The target is a histidine kinase/HSP90-like ATPase domain-containing protein from Pseudoalteromonas.

Target sequence: MSLFHSPFLTRPHFLYWLIQSQLKALSYLIAERDIQMSFDLSRYQVWLPSATAKIVIGNLIRNAMQHTFCGTIEIHQHQDLITIKKTESIDNLAPQIDTLGYGLGLKLVEQLCQQLNWQCHIEFVKGGCCASVYLCKH

Starting antibody Fv, with its heavy chain (HC) and light chain (LC) each numbered sequentially: VH: EVKLQESGPGLVAPSQSLSITCTVSGFSLTRYGVNWVRQPPGKGLEWLGMIRINGGTAYNSALKSRLSISKDNSKSQVFLKMNSLQTDDTARYYCARSAYIEVVLVMDYWGQGTSVTVSS VL: DIELTQSPASLAVSLGQRATISCRASKSSGKSIDFNLFWYQQKPGQPPKLLIYLEDERYSGVPDRFWGSGSGTDFTLNIHPVEEEDAATYYCQHSYKFRYTFGAGTKLEIK

Here is the predicted structure of the unmutated complex.
């Protein structure tokens, strides 16, 4: 079912509903893995193209889920800023680094953000990555 | 059929250590984590800690210095050890499976619990 | 650390009426706990059972007469119509980064 046909995604809508919708659709990617999802979301209404926001959010979430072996995925949303931080567990395993695949997925997000004039920032940190997108034109 | 069964000492003297074993069946400890929760008589639930699929642990911050959780995947057993017991550690102790619903971890199956009394 | 305050501590409700149970995050510093709130039911002599996850999603097999609502730091569990088998203690629970906190519980009695 498309997000455009959901009564909860008619305008105006909350970003957390878009995030939740994508999390439901992609939850199979973390089933039976040692990944803790953590959420820091707020009820903030936005006026933006929901199909495009879904694609950007979906790609961020999919990349994090597909390229985290074990550890945490944190999703932070404050107003129109969405941050996805993935951290591999450093205690038990050398990280299975799929840096090339993760980076290619983030490049697609960067390209979409550039076309939309949305700001995108990617920061590689110890044992992980932090990707942030401002879902507003600058 | 998913089952969890706690086995403990029943009665423990103050200042001694508590050891409880959670034996699981119907699922693998290589695919699910396990939580420990206690409930004093007539009182509410208190989360004690958990052990993750990879063996990593997390503990209630107020009790962390007294708790140790470990497991043996091949025996399908999870172990809770608590040191320096006092009378207010008297409670029913539960183990509960940690499982995903969508993207959140919940405690979906619980054992019946084992009663532990700390009495001089 | 977050603290969950449930109210009332107990309530008595007639069959067919509505029960409303409140849970408030009192040490969140005003920070929302949306998507991190759960509800459990514990009948006398039984272990707890999951009712609601993500503050308003019903767990499998939970009847429609149970529903969660609220946002930010204030959440409710509603039961309507109340039935005999609903006599139990209800706990809200918060989880974040492998940390779990239960509220003190609300005992529901049927009068």
């Amino acid at each position: 079912m498309s997000l455009f046909h959901s009564p909860f995604l008619t305008r105006p809508h909350f970003l957390y509903w878009l995030i939740q919708s994508q999390l439901k659709a992609l939850s199979y990617l973390i089933a039976e893995r040692d990944i803790q999802m953590s959420f820091d979301l707020s009820r903030y209404q936005v006026w933006l193209p929901s199909a495009t926001a879904k694609i950007v959010i979906g790609n961020l979430i999919r990349n994090a889920m597909q390229h985290t072996f074990c550890g945490t995925i944190e999703i932070h949303q404050h107003q129109d800023l969405i941050t996805i931080k993935k951290t591999e567990s450093i205690d038990n395993l050398a990280p299975q680094i799929d840096t090339l695949g993760y980076g290619l997925g983030l490049k697609l997000v960067e390209q979409l953000c550039q076309q939309l004039n949305w700001q995108c920032h990617i920061e590689f940190v110890k044992g992980g990555c932090c990707a942030s997108v401002y879902l507003c034109k600058h | 059929e998913v089952k969890l069964q706690e086995s403990g000492p029943g009665l423990v003297a103050p200042s001694q250590s508590l050891s409880i074993t959670c034996t699981v069946s119907g699922f693998s400890l290589t695919r699910y984590g396990v939580n420990w929760v206690r409930q004093p008589p007539g009182k509410g639930l208190e989360w004690l800690g958990m052990i993750r699929i990879n063996g990593g642990t997390a503990y209630n911050s107020a009790l962390k210095s007294r708790l140790s959780i470990s497991k043996d995947n091949s025996k399908s057993q999870v172990f809770l050890k608590m040191n320096s017991l006092q009378t207010d550690d008297t409670a029913r102790y539960y183990c509960a499976r940690s499982a995903y619903i969508e993207v959140v971890l919940v405690m979906d199956y619980w054992g019946q619990g084992t009663s532990v009394t700390v009495s001089s | 650390d977050i603290e969950l305050t449930q109210s009332p501590a107990s309530l008595a409700v007639s069959l067919g009426q509505r029960a409303t149970i409140s849970c408030r995050a009192s040490k969140s510093s005003g920070k929302s706990i949306d998507f991190n709130l759960f509800w459990y039911q514990q009948k006398p002599g039984q272990p707890p059972k999951l009712l609601i996850y993500l503050e308003d999603e019903r767990y499998s097999g939970v009847p429609d007469r149970f529903w969660g609502s609220g946002s930010g730091t204030d959440f409710t569990l509603n039961i309507h119509p109340v039935e005999e088998e609903d006599a139990a203690t209800y706990y809200c629970q918060h989880s974040y980064k492998f940390r779990y906190t239960f509220g003190a519980g609300t005992k529901l009695e049927i009068k």

Every structure and binding outcome described here is a computational prediction, and none has been measured.

## Trial 1: HC Asn54

The first mutation is threonine in place of HC Asn54, a CDR-H2 residue that rests against target Asp34 and hydrogen-bonds to it through backbone and side chain. Predicted affinity is higher than for the starting design, and the variant becomes the current lead. Threonine makes the same contacts, so they do not explain the gain.

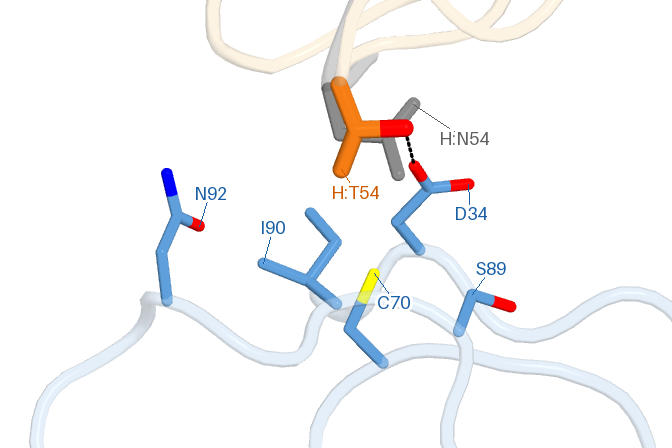
Threonine (new side chain, orange) in place of HC Asn54 (old side chain, gray), with target Asp34, Cys70 and Ser89 in blue. Throughout, dashed lines are the polar contacts of just the one model drawn; the text follows the consensus of the predictions, so the two can differ.

## Trial 2: HC Tyr100

Leucine is tried in place of HC Tyr100, which extends from CDR-H3 to touch target Ile30 and hydrogen-bond to the backbone of Ile35. Predicted binding is far weaker, and the mutation is dropped. The variant cannot be placed reliably on the target. A plausible cause is that leucine's side chain cannot form hydrogen bonds.

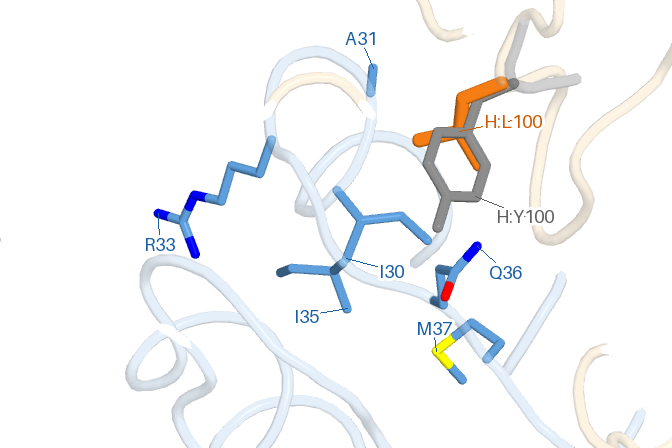
Leucine in place of HC Tyr100, overlaid on the earlier design's pose, with target Ile30 and Ile35.

## Trial 3: HC Tyr100

Arginine goes in place of HC Tyr100, the partner of target Ile30 and Ile35. Predicted affinity increases, and arginine is carried forward. It lies against target Ile30 and Ala31 and hydrogen-bonds to the backbones of Ile30, Arg33 and Ile35. A long side chain rich in donors probably suits the carbonyls exposed where this helix ends. Contacts also form elsewhere, including a salt bridge between LC Glu55 and target Arg43.

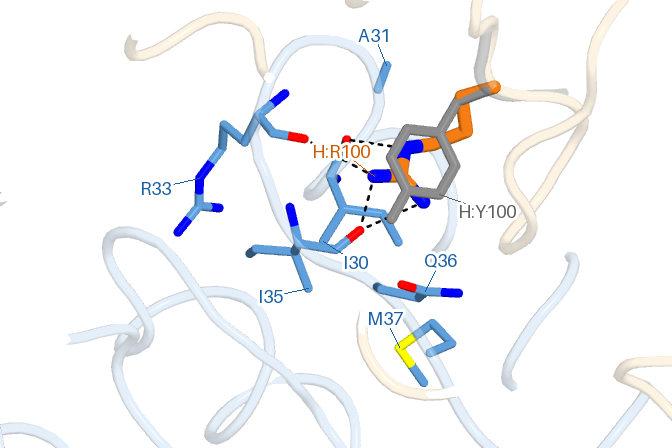
Arginine in place of HC Tyr100, with target Ile30, Ala31, Arg33 and Ile35.

## Trial 4: LC Tyr96 and Lys97

CDR-L3 receives glutamate in place of LC Tyr96, which touches target Ser38, and arginine in place of LC Lys97, which touches target Thr72 and pairs with Glu74. Predicted affinity is about the same, and neither is kept. Glutamate makes little contact, while arginine preserves the salt bridge but approaches the like-charged target Lys85. The LC salt bridges to target Arg43 also disappear, at no evident net cost.

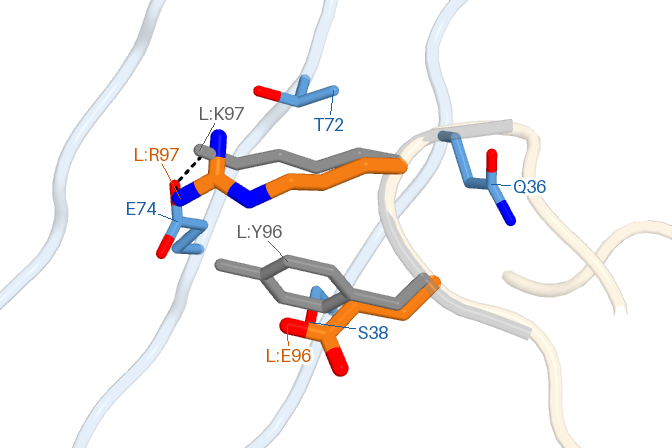
Glutamate in place of LC Tyr96 and arginine in place of LC Lys97, with target Ser38, Thr72 and Glu74.

## Trial 5: HC Arg100

This trial puts asparagine in place of HC Arg100, which bonds to the target backbone at Ile30, Arg33 and Ile35. The variant is predicted to bind much more weakly, so arginine stays. Asparagine retains those bonds, but HC Thr54 loses its hold on target Asp34. The shorter side chain may reach its partners only through a shift that pulls CDR-H2 away.

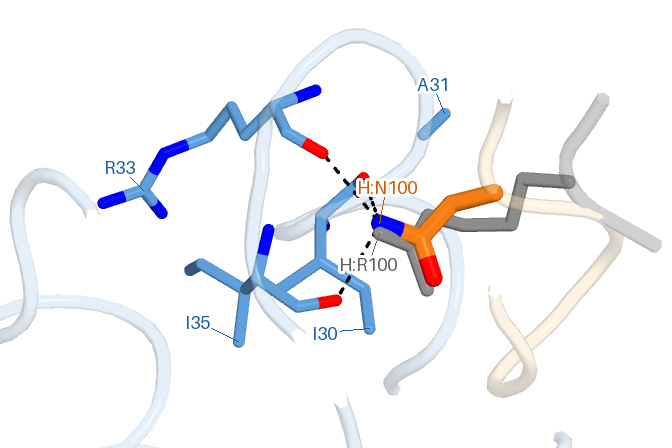
Asparagine in place of HC Arg100, with target Ile30, Arg33 and Ile35.

## Trial 6: LC Ser32 and Lys97

Asparagine is introduced in place of both LC Ser32, which grazes target Phe39, and LC Lys97, which contacts target Thr72 and Glu74. Predicted binding is stronger, and both mutations join the current lead. LC Asn32 meets target Asp40 with a backbone hydrogen bond. LC Asn97 gives up the salt bridge to target Glu74, but its backbone bonds to target Gln36. Added hydrogen bonding along this strand may account for the gain, although neither mutation is tested alone.

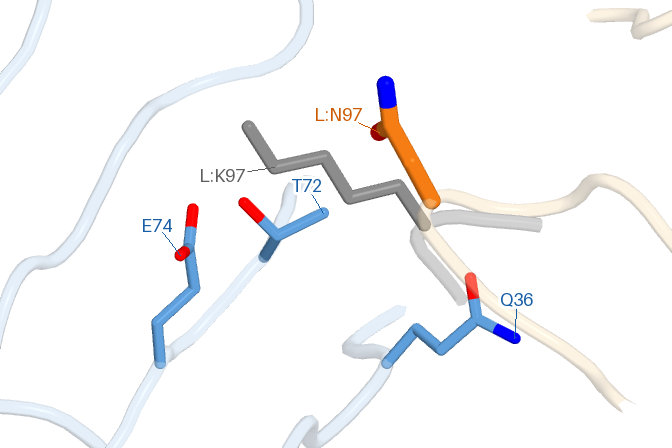
Asparagine in place of LC Lys97, with target Gln36, Thr72 and Glu74.

## Trial 7: LC Phe35

CDR-L1 takes leucine in place of LC Phe35, which sits against target Gln20, Phe39 and Leu41. The variant is predicted to bind more tightly and becomes the current lead. Leucine still touches target Phe39 and Leu41 but exchanges Gln20 for Tyr16. A smaller, more flexible nonpolar group may fit more easily between helix and strand.

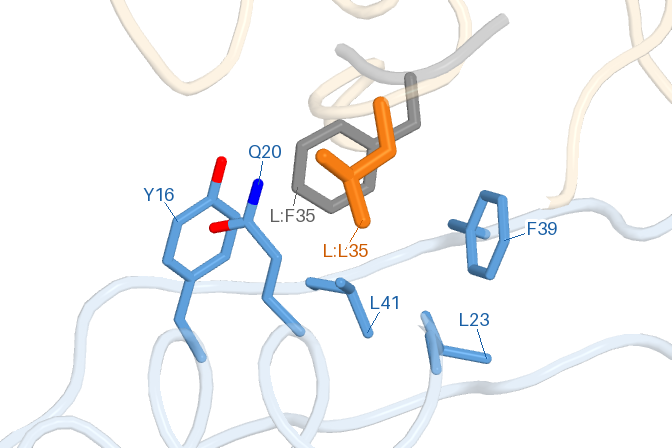
Leucine in place of LC Phe35, with target Tyr16, Gln20, Phe39 and Leu41.

## Trial 8: HC Ile53

Tyrosine is tried in place of HC Ile53, which touches target Asp34 and forms a backbone hydrogen bond to it. Predicted binding is essentially unchanged, and isoleucine remains. Tyrosine contacts target Arg33 and bonds to the backbones of Glu32 and Asp34. HC Arg52 gains a salt bridge to target Asp34 while HC Thr54 loses its backbone bond there, so the effects may cancel.

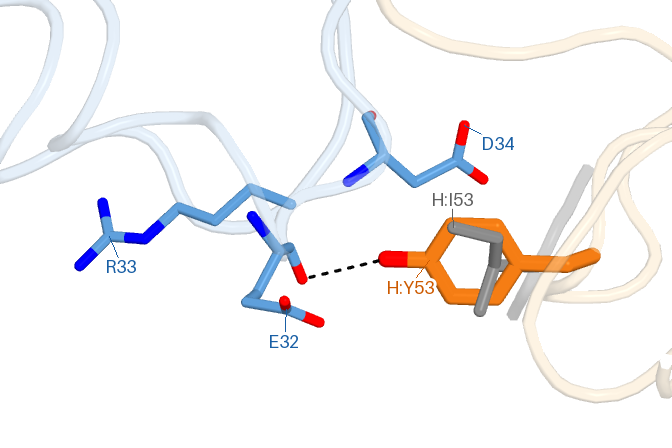
Tyrosine in place of HC Ile53, with target Glu32, Arg33 and Asp34.

## Trial 9: HC Val103

The mutation is isoleucine in place of HC Val103, which covers a largely nonpolar patch of target Leu23, Ser27, Ile30, Met37 and Phe39. Predicted affinity holds steady, and valine is retained. Isoleucine keeps only target Leu23, Ser27 and Phe39, suggesting that extra bulk changes the packing without improving it.

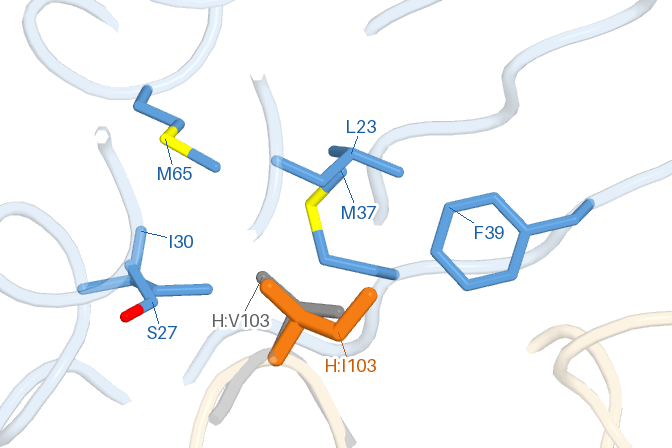
Isoleucine in place of HC Val103, with target Leu23, Ser27, Ile30 and Phe39.

## Trial 10: LC Asn36 and Arg99

This variant has methionine in place of LC Asn36, which hydrogen-bonds to the backbone of target Phe39, and threonine in place of LC Arg99, which scarcely reaches target Gln36. Predicted affinity decreases sharply, and both are discarded. Methionine lies along target Met37, Ser38 and Phe39 without that bond, and LC Asn32 loses its bonds to target Asp40 and Leu41. Threonine remains peripheral. Lost hydrogen bonding along the strand is the likely cause, though the mutations are not separated.

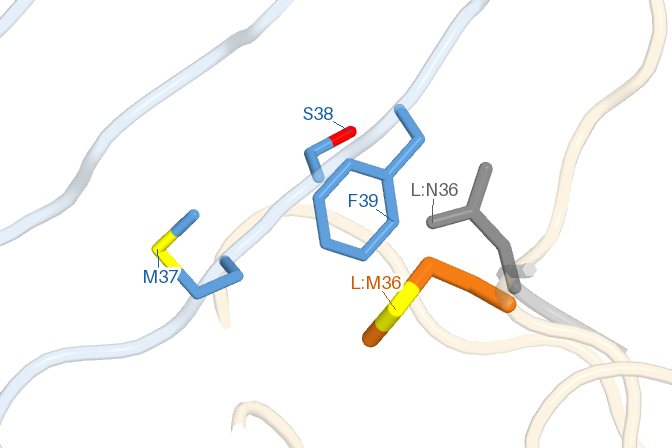
Methionine in place of LC Asn36, with target Met37, Ser38 and Phe39.

## Trial 11: HC Glu102

Asparagine goes in place of HC Glu102, which rests on target Lys24. Predicted binding is comparable, and the current lead stands. Asparagine touches the same lysine, suggesting that a negative charge is dispensable here. Elsewhere, LC Asn32 loses hydrogen bonds to the target strand, while LC Asn36 newly bonds to the backbone of target Met37.

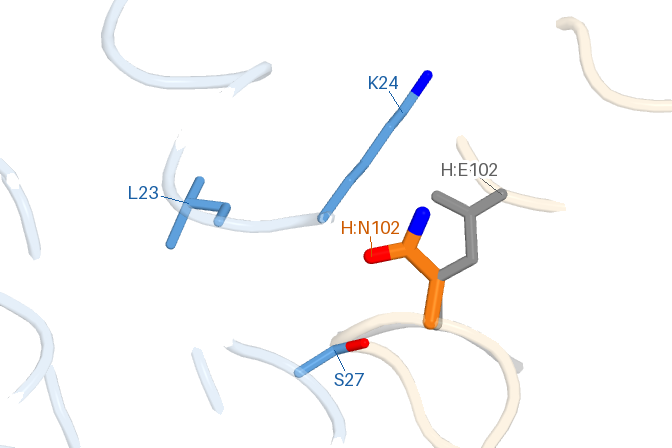
Asparagine in place of HC Glu102, with target Leu23, Lys24 and Ser27.

## Trial 12: HC Glu102 and LC Glu55

Isoleucine in place of HC Glu102, beside target Lys24, is combined with methionine in place of LC Glu55, which hydrogen-bonds to target Tyr16 and pairs with Arg43. Predicted affinity is similar, and neither is adopted. Isoleucine still meets target Lys24, whereas methionine only brushes Arg43. The lost polar contacts may be worth little because water competes for them.

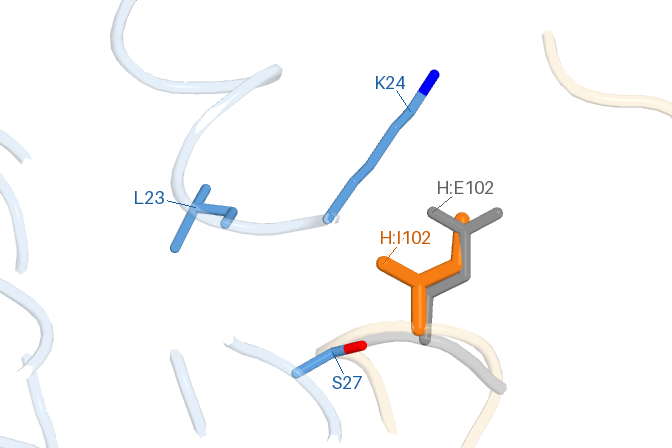
Isoleucine in place of HC Glu102, with target Leu23, Lys24 and Ser27.

## Trial 13: HC Ile53

Arginine is tried in place of HC Ile53, the neighbor of target Asp34. The variant is predicted to bind about as tightly and is set aside. Arginine forms a salt bridge with target Glu32 and bonds to its backbone, and HC Arg52 pairs with target Asp34. The cost of stripping water from these charges may offset their attraction.

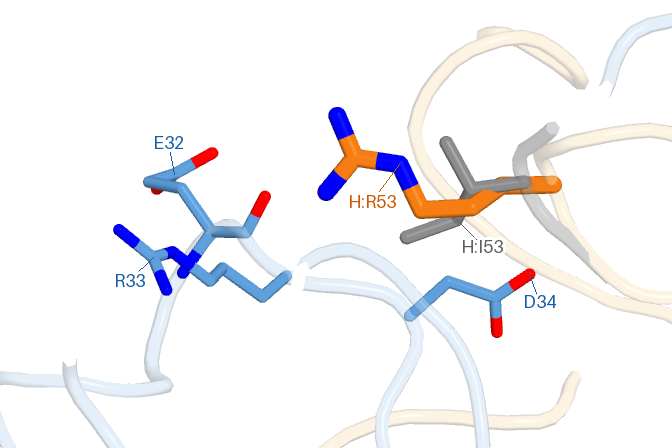
Arginine in place of HC Ile53, with target Glu32, Arg33 and Asp34.

## Trial 14: LC Lys31 and Phe98

Proline goes in place of LC Lys31, which touches target Asp40, and tyrosine in place of LC Phe98, which contacts target Gln36, Gly71 and Thr72. Predicted affinity shows no clear change, and the current lead is kept. Proline maintains the contact, and tyrosine adds hydrogen bonds to target Asp34 and the Gln36 backbone. Nearby HC contacts are both gained and lost, leaving no clear reason why the added bonds bring no benefit.

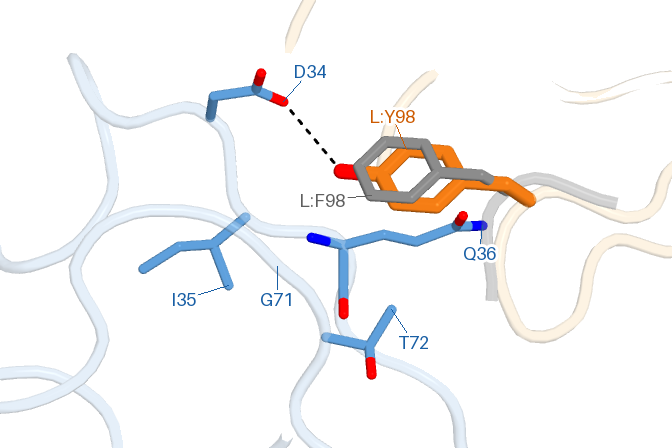
Tyrosine in place of LC Phe98, with target Asp34, Gln36 and Thr72.

## Trial 15: HC Gly56

CDR-H2 receives leucine in place of HC Gly56, which makes only glancing contact with target Asp91. The variant is expected to be a stronger binder and becomes the current lead. Leucine reaches target Ile90, and HC Arg52 gains a salt bridge to target Asp34. These additions probably outweigh the backbone bonds that HC Ile53 and Thr54 lose to that aspartate.

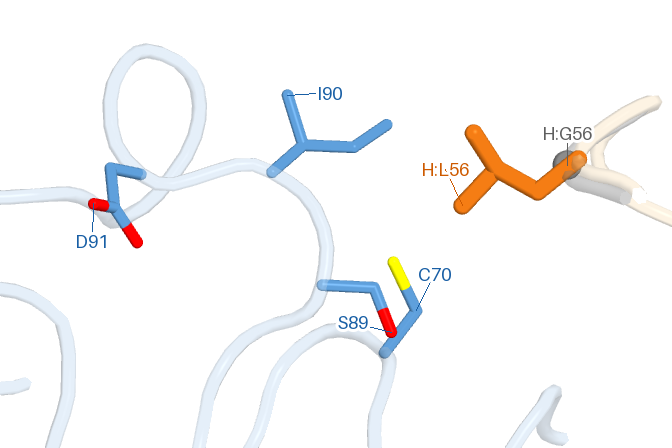
Leucine in place of HC Gly56, with target Ser89, Ile90 and Asp91.

## Trial 16: HC Val103 and LC Asn36

Phenylalanine in place of HC Val103, which touches target Leu23, Ser27, Ile30 and Met37, accompanies serine in place of LC Asn36, which bonds to the target Phe39 backbone. Predicted binding stays level, and neither is carried forward. Phenylalanine settles against target Leu23, Lys24 and Phe39, serine hardly reaches Phe39, and LC Tyr96 gains a hydrogen bond to target His76. The mutations could be individually neutral or could offset each other.

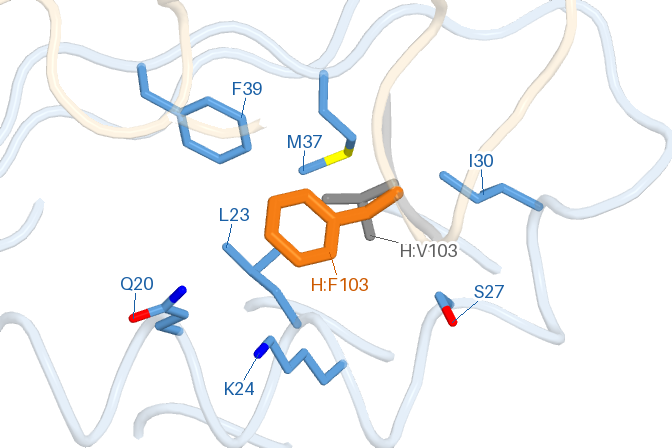
Phenylalanine in place of HC Val103, with target Leu23, Lys24 and Phe39.

## Best design and target preferences

The best design in the series is the trial 15 variant, which carries HC Thr54, Leu56 and Arg100 with LC Asn32, Leu35 and Asn97. Its predicted affinity is far higher than that of the starting design, and its interface is modelled with confidence.

Final sequence: VH: EVKLQESGPGLVAPSQSLSITCTVSGFSLTRYGVNWVRQPPGKGLEWLGMIRITGLTAYNSALKSRLSISKDNSKSQVFLKMNSLQTDDTARYYCARSARIEVVLVMDYWGQGTSVTVSS VL: DIELTQSPASLAVSLGQRATISCRASKSSGKNIDLNLFWYQQKPGQPPKLLIYLEDERYSGVPDRFWGSGSGTDFTLNIHPVEEEDAATYYCQHSYNFRYTFGAGTKLEIK

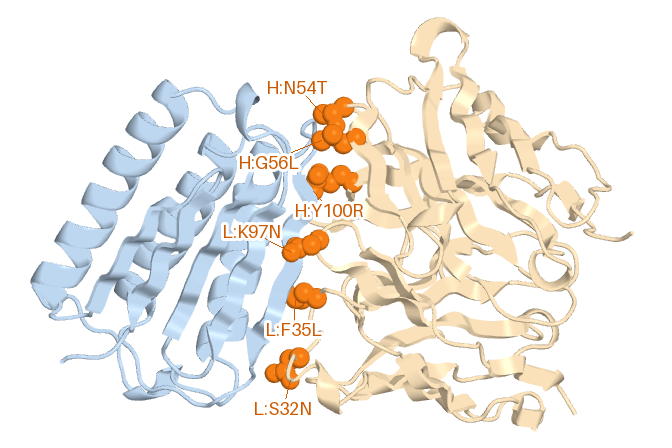
The final complex, with the target in pale blue, the binder in pale orange and side chains that differ from the start as orange spheres.

The predictions favor a binder that hydrogen-bonds along the target from Ile30 to Leu41, often to its backbone. At HC 100 they prefer a long donor, with arginine ahead of tyrosine. HC Arg52 and a small polar residue at HC 54, preferably threonine, engage target Asp34, while asparagines at LC 32, 36 and 97 follow the adjoining strand.

Around this polar core, the predictions favor aliphatic side chains of moderate size: leucine at LC 35 against target Tyr16, Phe39 and Leu41, and leucine at HC 56 against target Ile90. Valine suffices at HC 103. Extra polar contacts at HC 53 bring no predicted benefit, and the charges at HC 102 and LC 55 appear optional.

The changes to avoid, according to the predictions, are leucine or asparagine at HC 100 and methionine at LC 36 together with threonine at LC 99. Serine at LC 36 is tolerated alongside HC Phe103, so the concern there may be bulk that disturbs neighboring hydrogen bonds more than the loss of asparagine itself.